User: The target is the helix-turn-helix domain of an XRE-family transcriptional regulator from Staphylococcaceae: MESFSNSKLKSNLSIILYHFRIEYNLTRKAMASILSISLNALTSIENGKSTPTLETLYKYALNFDTTISKIIERAENYE

The starting nanobody is: QVQLVESGGGLVQPGGRLRLSCAASGFSSSNRLTQWYRQSPGTERELVAAISLISPYIDYGDSVKGRFTISRDNAKTTVYLEMNSLKPEDTATYYCSAPGNFGRYWGRGTQVTVSS

In silico complex, binder last:
């Protein structure tokens, strides 16, 4: 992997997941409730400091009518 | 083809009630977030209510709390907005919205007019 890193993937993922929340006018408190995670956990995910669990990614996928694989693909291909 | 179709709007007097429906087709997830918005001419769209079945999650805009109720049918194909104690300021076009393909879909809207 010449120019792409785990750090870049995590950063790109945080941006994609942040945009799900913002584009649907959800507060972090509301999104944390939808995902059944703490506000601190969501904040860490959206700031790129932690990677969501598969369960958390699945809840994103169900709520936003997509799949875990499409979310990861988009994160891998994000500019 | 993804489609959202609102119905149930109309003309009612103040204090009246209406039930709006949002029928969804072509989506992959029956558990997806669904939102109701409204818009009066010359204003921006306002979030009215939201529902997700995953956790579950229900929320309302401050102006409609206690008067409106969002729900889903047991088949998970239709989202409802029960509107009680309607006021003239509730007059708007009501839209349902749901995500798909990393974008957002909107219905055509249904008109609610509260007037004597």
């Amino acid at each position: 992997m010449e120019s792409f890193s785990n750090s870049k993937l995590k950063s790109n993922l945080s941006i994609i997941l942040y945009h799900f929340r913002i584009e649907y006018n959800l507060t972090r408190k509301a999104m944390a409730s939808i995902l059944s995670i703490s506000l601190n956990a969501l904040t860490s995910i959206e700031n790129g400091k932690s990677t969501p669990t598969l369960e958390t990614l699945y809840k994103y996928a169900l709520n936003f009518d997509t799949t875990i694989s499409k979310i990861i693909e988009r994160a891998e291909n994000y500019e | 083809q993804v489609q959202l179709v609102e119905s149930g709007g109309g003309l009612v007097q103040p204090g009246g009630r209406l039930r709006l429906s949002c029928a969804a087709s072509g989506f992959s997830s029956s558990n997806r977030l669904t939102q109701w918005y409204r818009q009066s001419p010359g204003t921006e769209r306002e979030l009215v209510a939201a529902i997700s079945l995953i956790s579950p999650y229900i929320d309302y805009g401050d102006s409609v709390k206690g008067r409106f109720t969002i729900s889903r049918d047991n088949a998970k194909t239709t989202v409802y907005l029960e509107m009680n104690s309607l006021k003239p300021e509730d007059t708007a076009t009501y839209y349902c919205s749901a995500p798909g393909n990393f974008g957002r879909y909107w219905g055509r809207g249904t008109q609610v007019t509260v007037s004597s």

How does it sit?

Expert: All structures and outcomes here are a model's predictions, plausible but untested. Numbering is sequential along each chain, without an antibody scheme.

CDR1 lies along the target's Leu62 to Asp65, CDR2 reaches its helix around Ile34, and CDR3 covers its Phe20, Tyr24 and Phe64. Framework Tyr37 hydrogen-bonds to target Asn25.

User: What does P99N do to the nanobody?

Expert: It is predicted to bind far worse. Pro99 rests against target Tyr24 and Phe64, and with asparagine no reliable pose emerges. In this setting, CDR3 may depend on proline's stiffness.

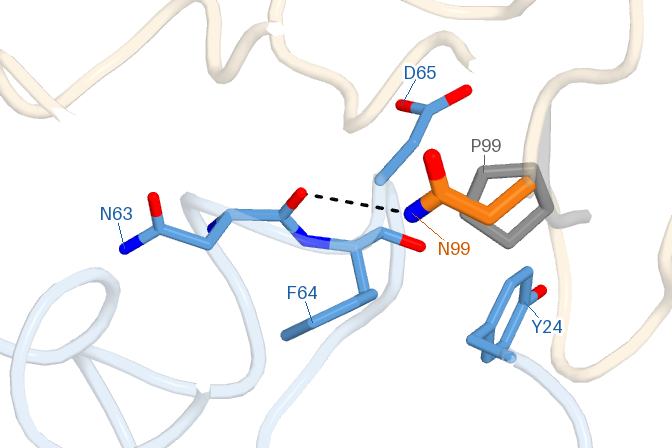
P99N near target Tyr24 and Phe64, with the old side chain gray, the new one orange and target residues blue. Here and below, any dashes link polar atoms that lie close in one sampled model; a bond that most other predictions lack is treated as absent in the text.

User: And F27Y/S52T/I54G?

Expert: That scores level with the start. Tyr27 touches target Asp65 as phenylalanine did. Thr52 trades a hydrogen bond to target Asn63 for packing on Ile34, while Gly54 gives up target Lys59 and Leu62. Binder Ser28 gains a bond and Ser55 loses contacts, so the effects may cancel.

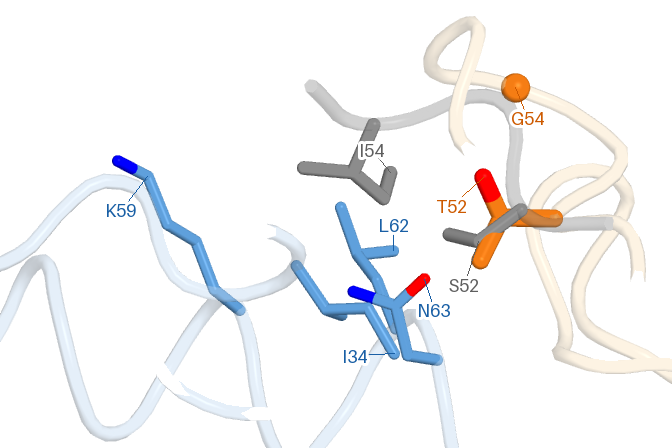
S52T and I54G with target Ile34, Lys59, Leu62 and Asn63.

User: What about F102D?

Expert: The prediction hardly moves. Phe102 lies against target Phe20, Thr66, Lys70, Ile71 and Arg74, whereas aspartate makes no lasting contact. The contacts don't explain why this loss costs so little.

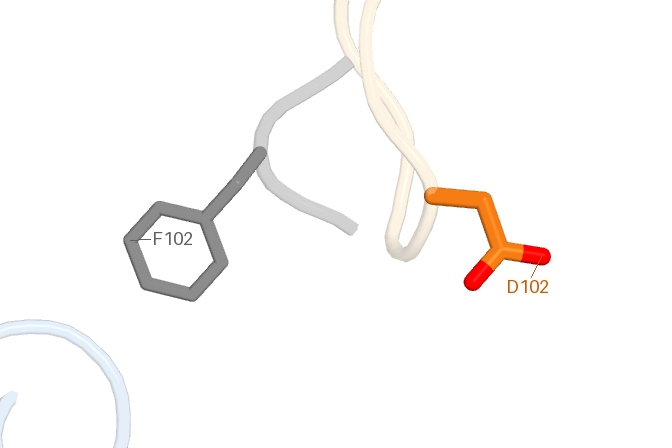
F102D, with the old binder laid onto the new pose and no target residue close enough to draw.

User: How does Y57V fare?

Expert: It is expected to hurt. Tyr57 covers target Ala30, Ser33 and Ile34, but valine misses Ala30. This helix face probably suits a ring's longer reach.

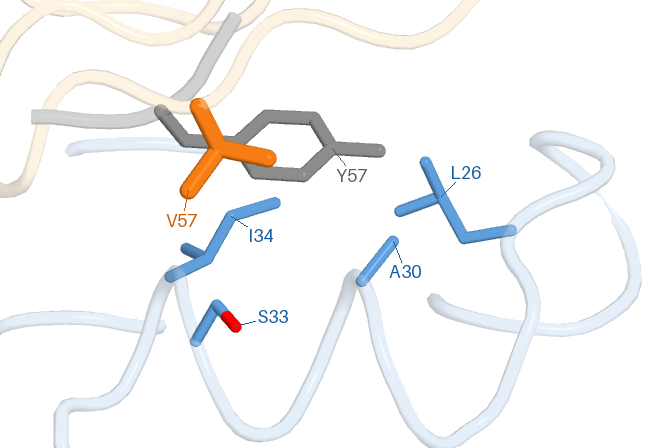
Y57V beside target Ala30, Ser33 and Ile34.

User: What happens with I58E/P99N?

Expert: It scores far below the start, with no trustworthy pose. Binder Ile58 had no stable contact to lose, and P99N alone does similar damage, so the glutamate's effect is unknown.

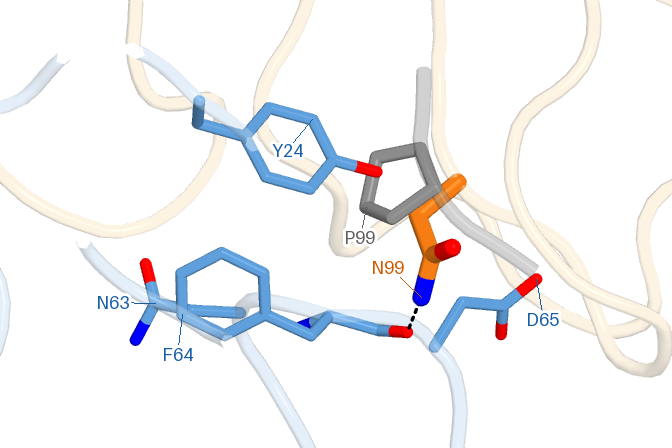
P99N with target Tyr24, Asn63, Phe64 and Asp65.

User: And S55Q/P99N?

Expert: Predicted binding is again much worse, and the pose is uncertain. Ser55 had hydrogen-bonded to target Ser36 and the backbone of Ser33 and Ile34, but P99N masks whatever glutamine does there.

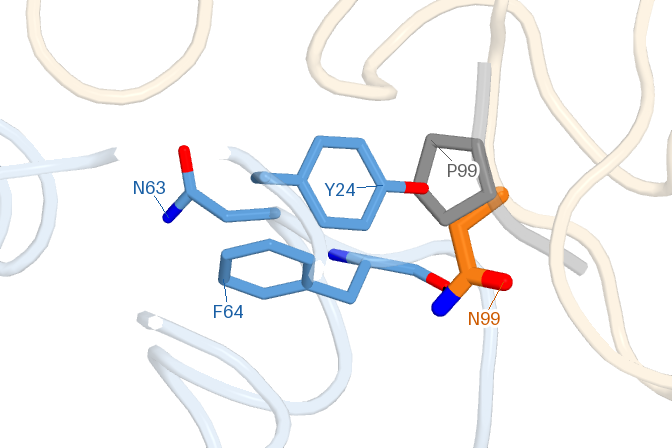
P99N near target Tyr24, Asn63 and Phe64.

User: How about F27R/S55I?

Expert: The pair is expected to hurt badly. Arg27 only grazes target Asp65, despite their opposite charges, and binder Ser28 and Ser29 lose their backbone bonds to it. Ile55 touches target Ser36 but has no hydroxyl for serine's hydrogen bonds. Either change could be responsible.

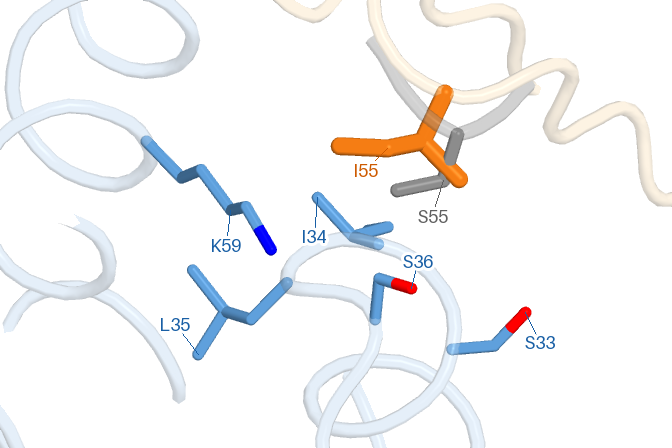
S55I beside target Ser33, Ile34 and Ser36.

User: What does I54A/Y57F/N101D give?

Expert: It is predicted to bind better, and becomes the best design so far. Asn101 only brushed the target, while Asp101 forms a salt bridge with its Lys70, a hydrogen bond with Thr66 and a backbone bond with Asp65. Ala54 still touches target Leu62, and Phe57 keeps tyrosine's packing. The charge pairing is a plausible cause, though this round doesn't isolate it.

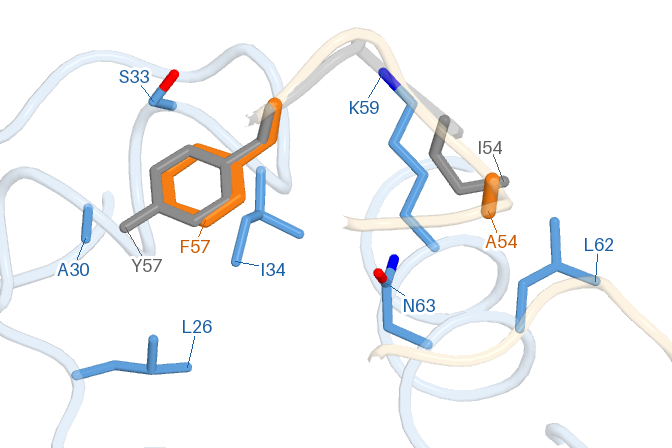
Y57F and I54A with target Ala30, Ser33, Ile34 and Leu62.

User: Building on that, what about L33H?

Expert: It scores far below the best design so far. Leu33 nestles against target Tyr24, Asn63 and Phe64 and bonds to Asn63 backbone to backbone. Histidine yields no dependable pose, perhaps because a polar ring fits poorly in this largely hydrophobic spot.

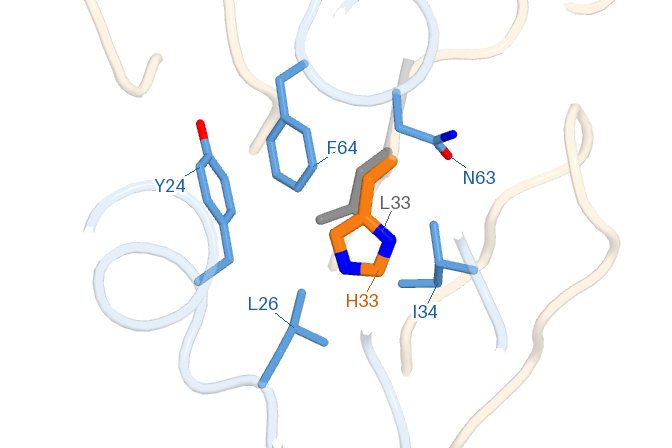
L33H among target Tyr24, Asn63 and Phe64.

User: And S52G?

Expert: Much worse binding is predicted. Serine's hydrogen bond to target Asn63 goes, and binder Asn31 and Ala54 slip off target Leu62. Threonine earlier lost that bond without an overall penalty, so glycine may instead be loosening CDR2.

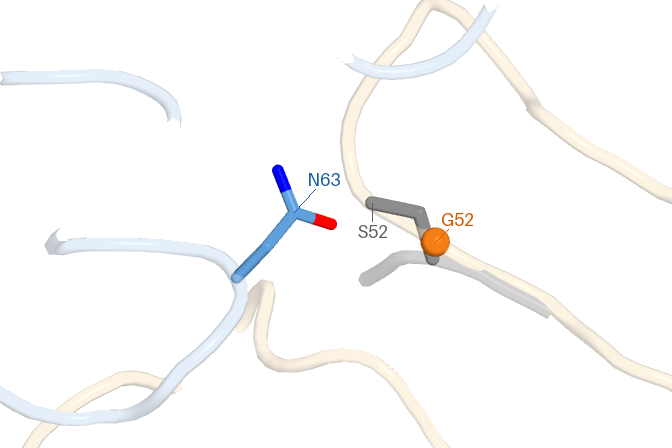
S52G beside target Asn63.

User: What comes of N31W/G100N/D101R?

Expert: It is expected to hurt severely. Trp31 keeps the contact with target Leu62, and Asn100 stays as marginal as glycine. Arg101 loses aspartate's bonds and puts a positive charge near target Lys70, making repulsion the likeliest explanation.

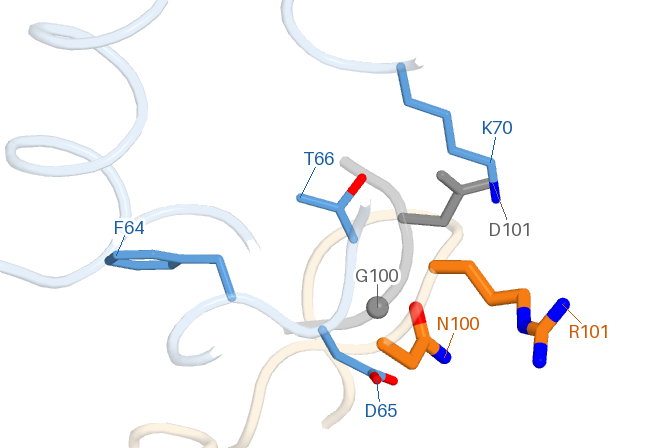
D101R and G100N with target Phe64, Asp65, Thr66 and Lys70.

User: And N31M/Q35M/F57Y?

Expert: That scores far below the best design so far. Met31 leaves target Leu62, Met35 cannot make glutamine's hydrogen bond to the target's Tyr24 backbone, and Tyr57 misses target Ala30. CDR1 also loses contacts with target Asp65. The blame can't be assigned to one change.

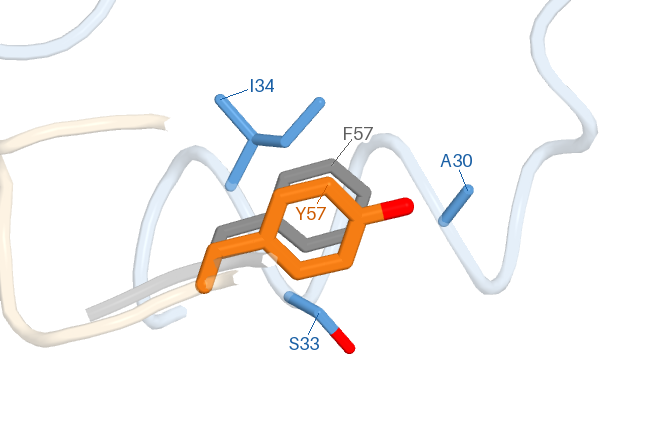
F57Y against target Ala30, Ser33 and Ile34.

User: What about A54I/P99R/R104Y?

Expert: It is predicted to bind far worse, with no credible pose. Ile54 restores the starting residue, so suspicion falls on CDR3. Arginine may crowd proline's place against target Tyr24 and Phe64, and tyrosine removes the Arg104 side chain that bonded to the target's Glu23 backbone.

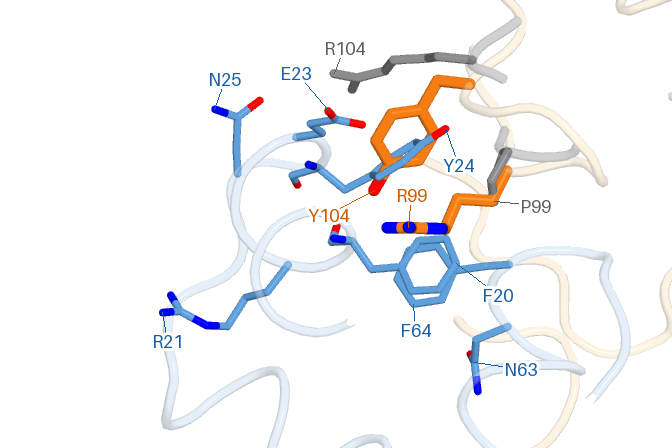
P99R and R104Y laid onto the earlier design's pose, near target Glu23, Tyr24 and Phe64.

User: How does G100R do?

Expert: It is expected to help, and is carried forward. Glycine scarcely reached target Phe64 and Asp65, whereas arginine forms a salt bridge with Asp65. Binder Asp101 also gains a backbone bond to target Phe64. The neighbouring binder charges now each face an opposite one, which probably explains the gain.

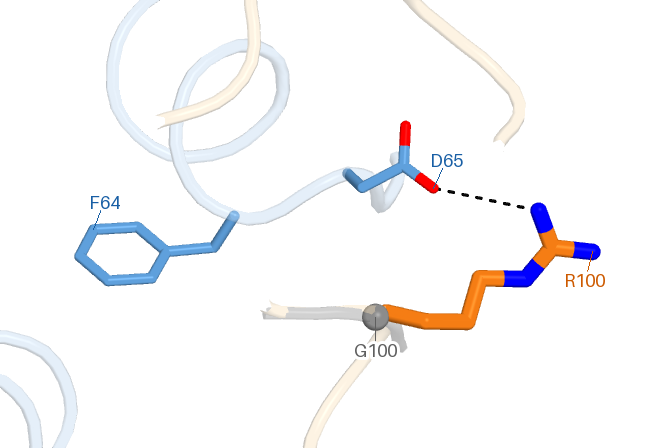
G100R with target Phe64 and Asp65.

User: What does L53P/P99N do on top of that?

Expert: It scores above the G100R design, and both changes are kept. Leu53 had no regular contact, but Pro53 rests on target Leu62 and Asn63. Asn99 keeps proline's packing and adds hydrogen bonds to target Tyr24 and the Phe64 backbone. Unlike proline, it can donate such bonds. Its earlier failures suggest it needs the right surroundings, supplied by Pro53, the previously kept changes or both.

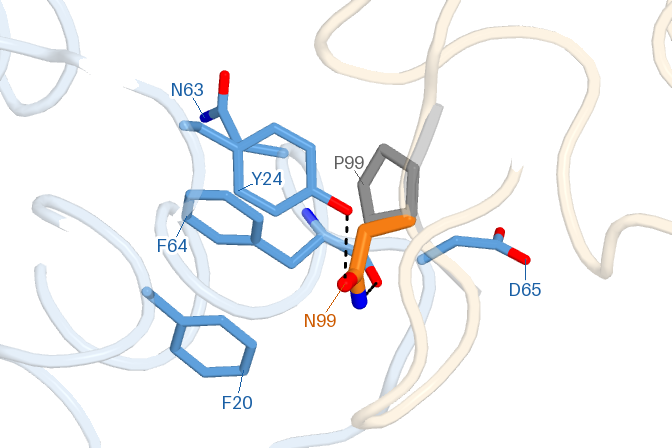
P99N among target Phe20, Tyr24 and Phe64.

User: And F27S/S29H/S52N?

Expert: Predicted binding is far worse than for the best design so far. Ser27 and His29 both leave target Asp65, and binder Ser28 loses its bond there, although Arg32 gains a salt bridge. Asn52 only skims target Ile34, where serine had come to pack. Detaching that CDR1 stretch may be the main cost.

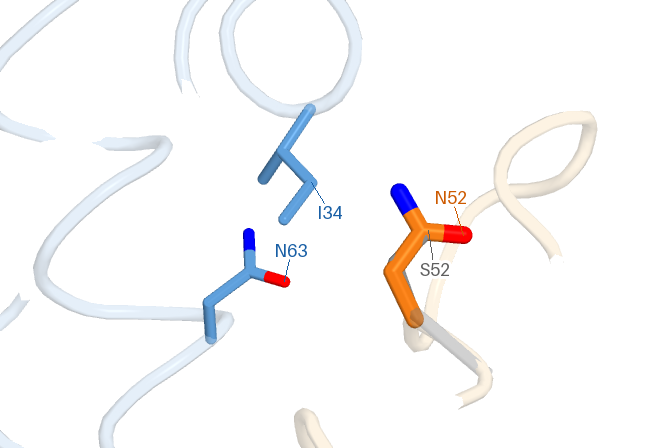
S52N near target Ile34 and Asn63.

User: What about S28T/S29N/N31I?

Expert: It scores about even, so the best design so far stays. Thr28 and Asn29 preserve the backbone bonds to target Asp65, and Ile31 remains peripheral. Those bonds may matter more than the side chains.

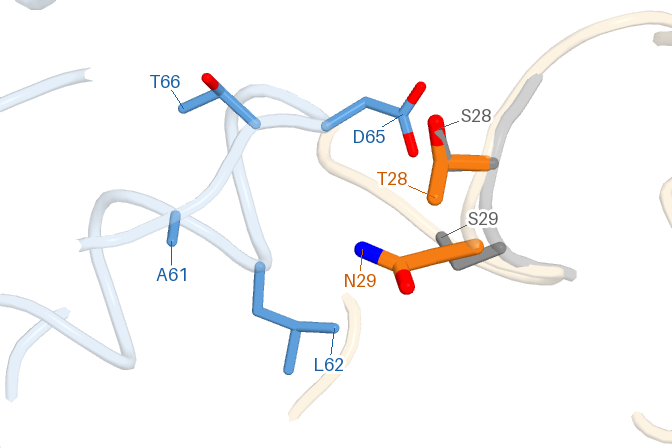
S29N and S28T with target Leu62 and Asp65.

User: Which design comes out best overall?

Expert: The one carrying L53P/I54A/Y57F/P99N/G100R/N101D, which has a confidently modelled interface and is predicted to bind far better than the start: QVQLVESGGGLVQPGGRLRLSCAASGFSSSNRLTQWYRQSPGTERELVAAISPASPFIDYGDSVKGRFTISRDNAKTTVYLEMNSLKPEDTATYYCSANRDFGRYWGRGTQVTVSS

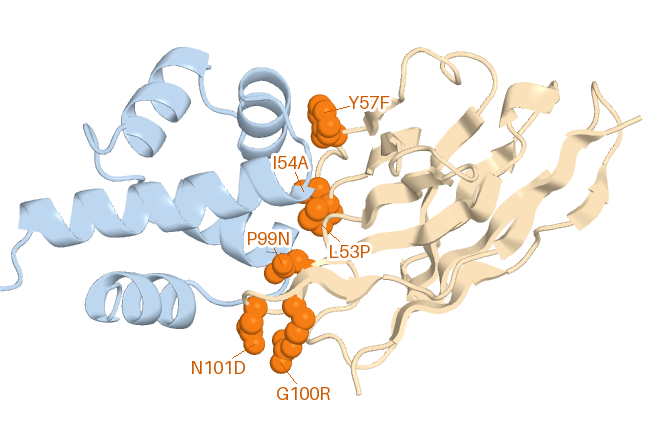
The final complex, target pale blue and binder pale orange, with side chains that differ from the start as orange spheres.

User: So what does this target want from a binder?

Expert: The predictions favor matched charges in CDR3: Arg100 facing target Asp65, and Asp101 facing target Lys70. Around target Tyr24 and Phe64, they favor hydrophobic Leu33 and hydrogen-bonding Gln35 and Arg104. Asn99 suits that patch only with the other kept changes, and proline is safer in the starting design.

Binder positions 28 and 29 appear to need their backbone bonds to target Asp65, with small polar side chains and an aromatic neighbour at 27. In CDR2, the predictions favor a ring at 57 over target Ala30 to Ile34, serine at 52 and 55, and Pro53 alongside Asn99. Phe102 seems less important than its packing suggests.

They argue against histidine at 33, glycine at 52 and valine at 57 and, from combined changes only, against a positive charge at 101 or pulling CDR1 away from target Asp65.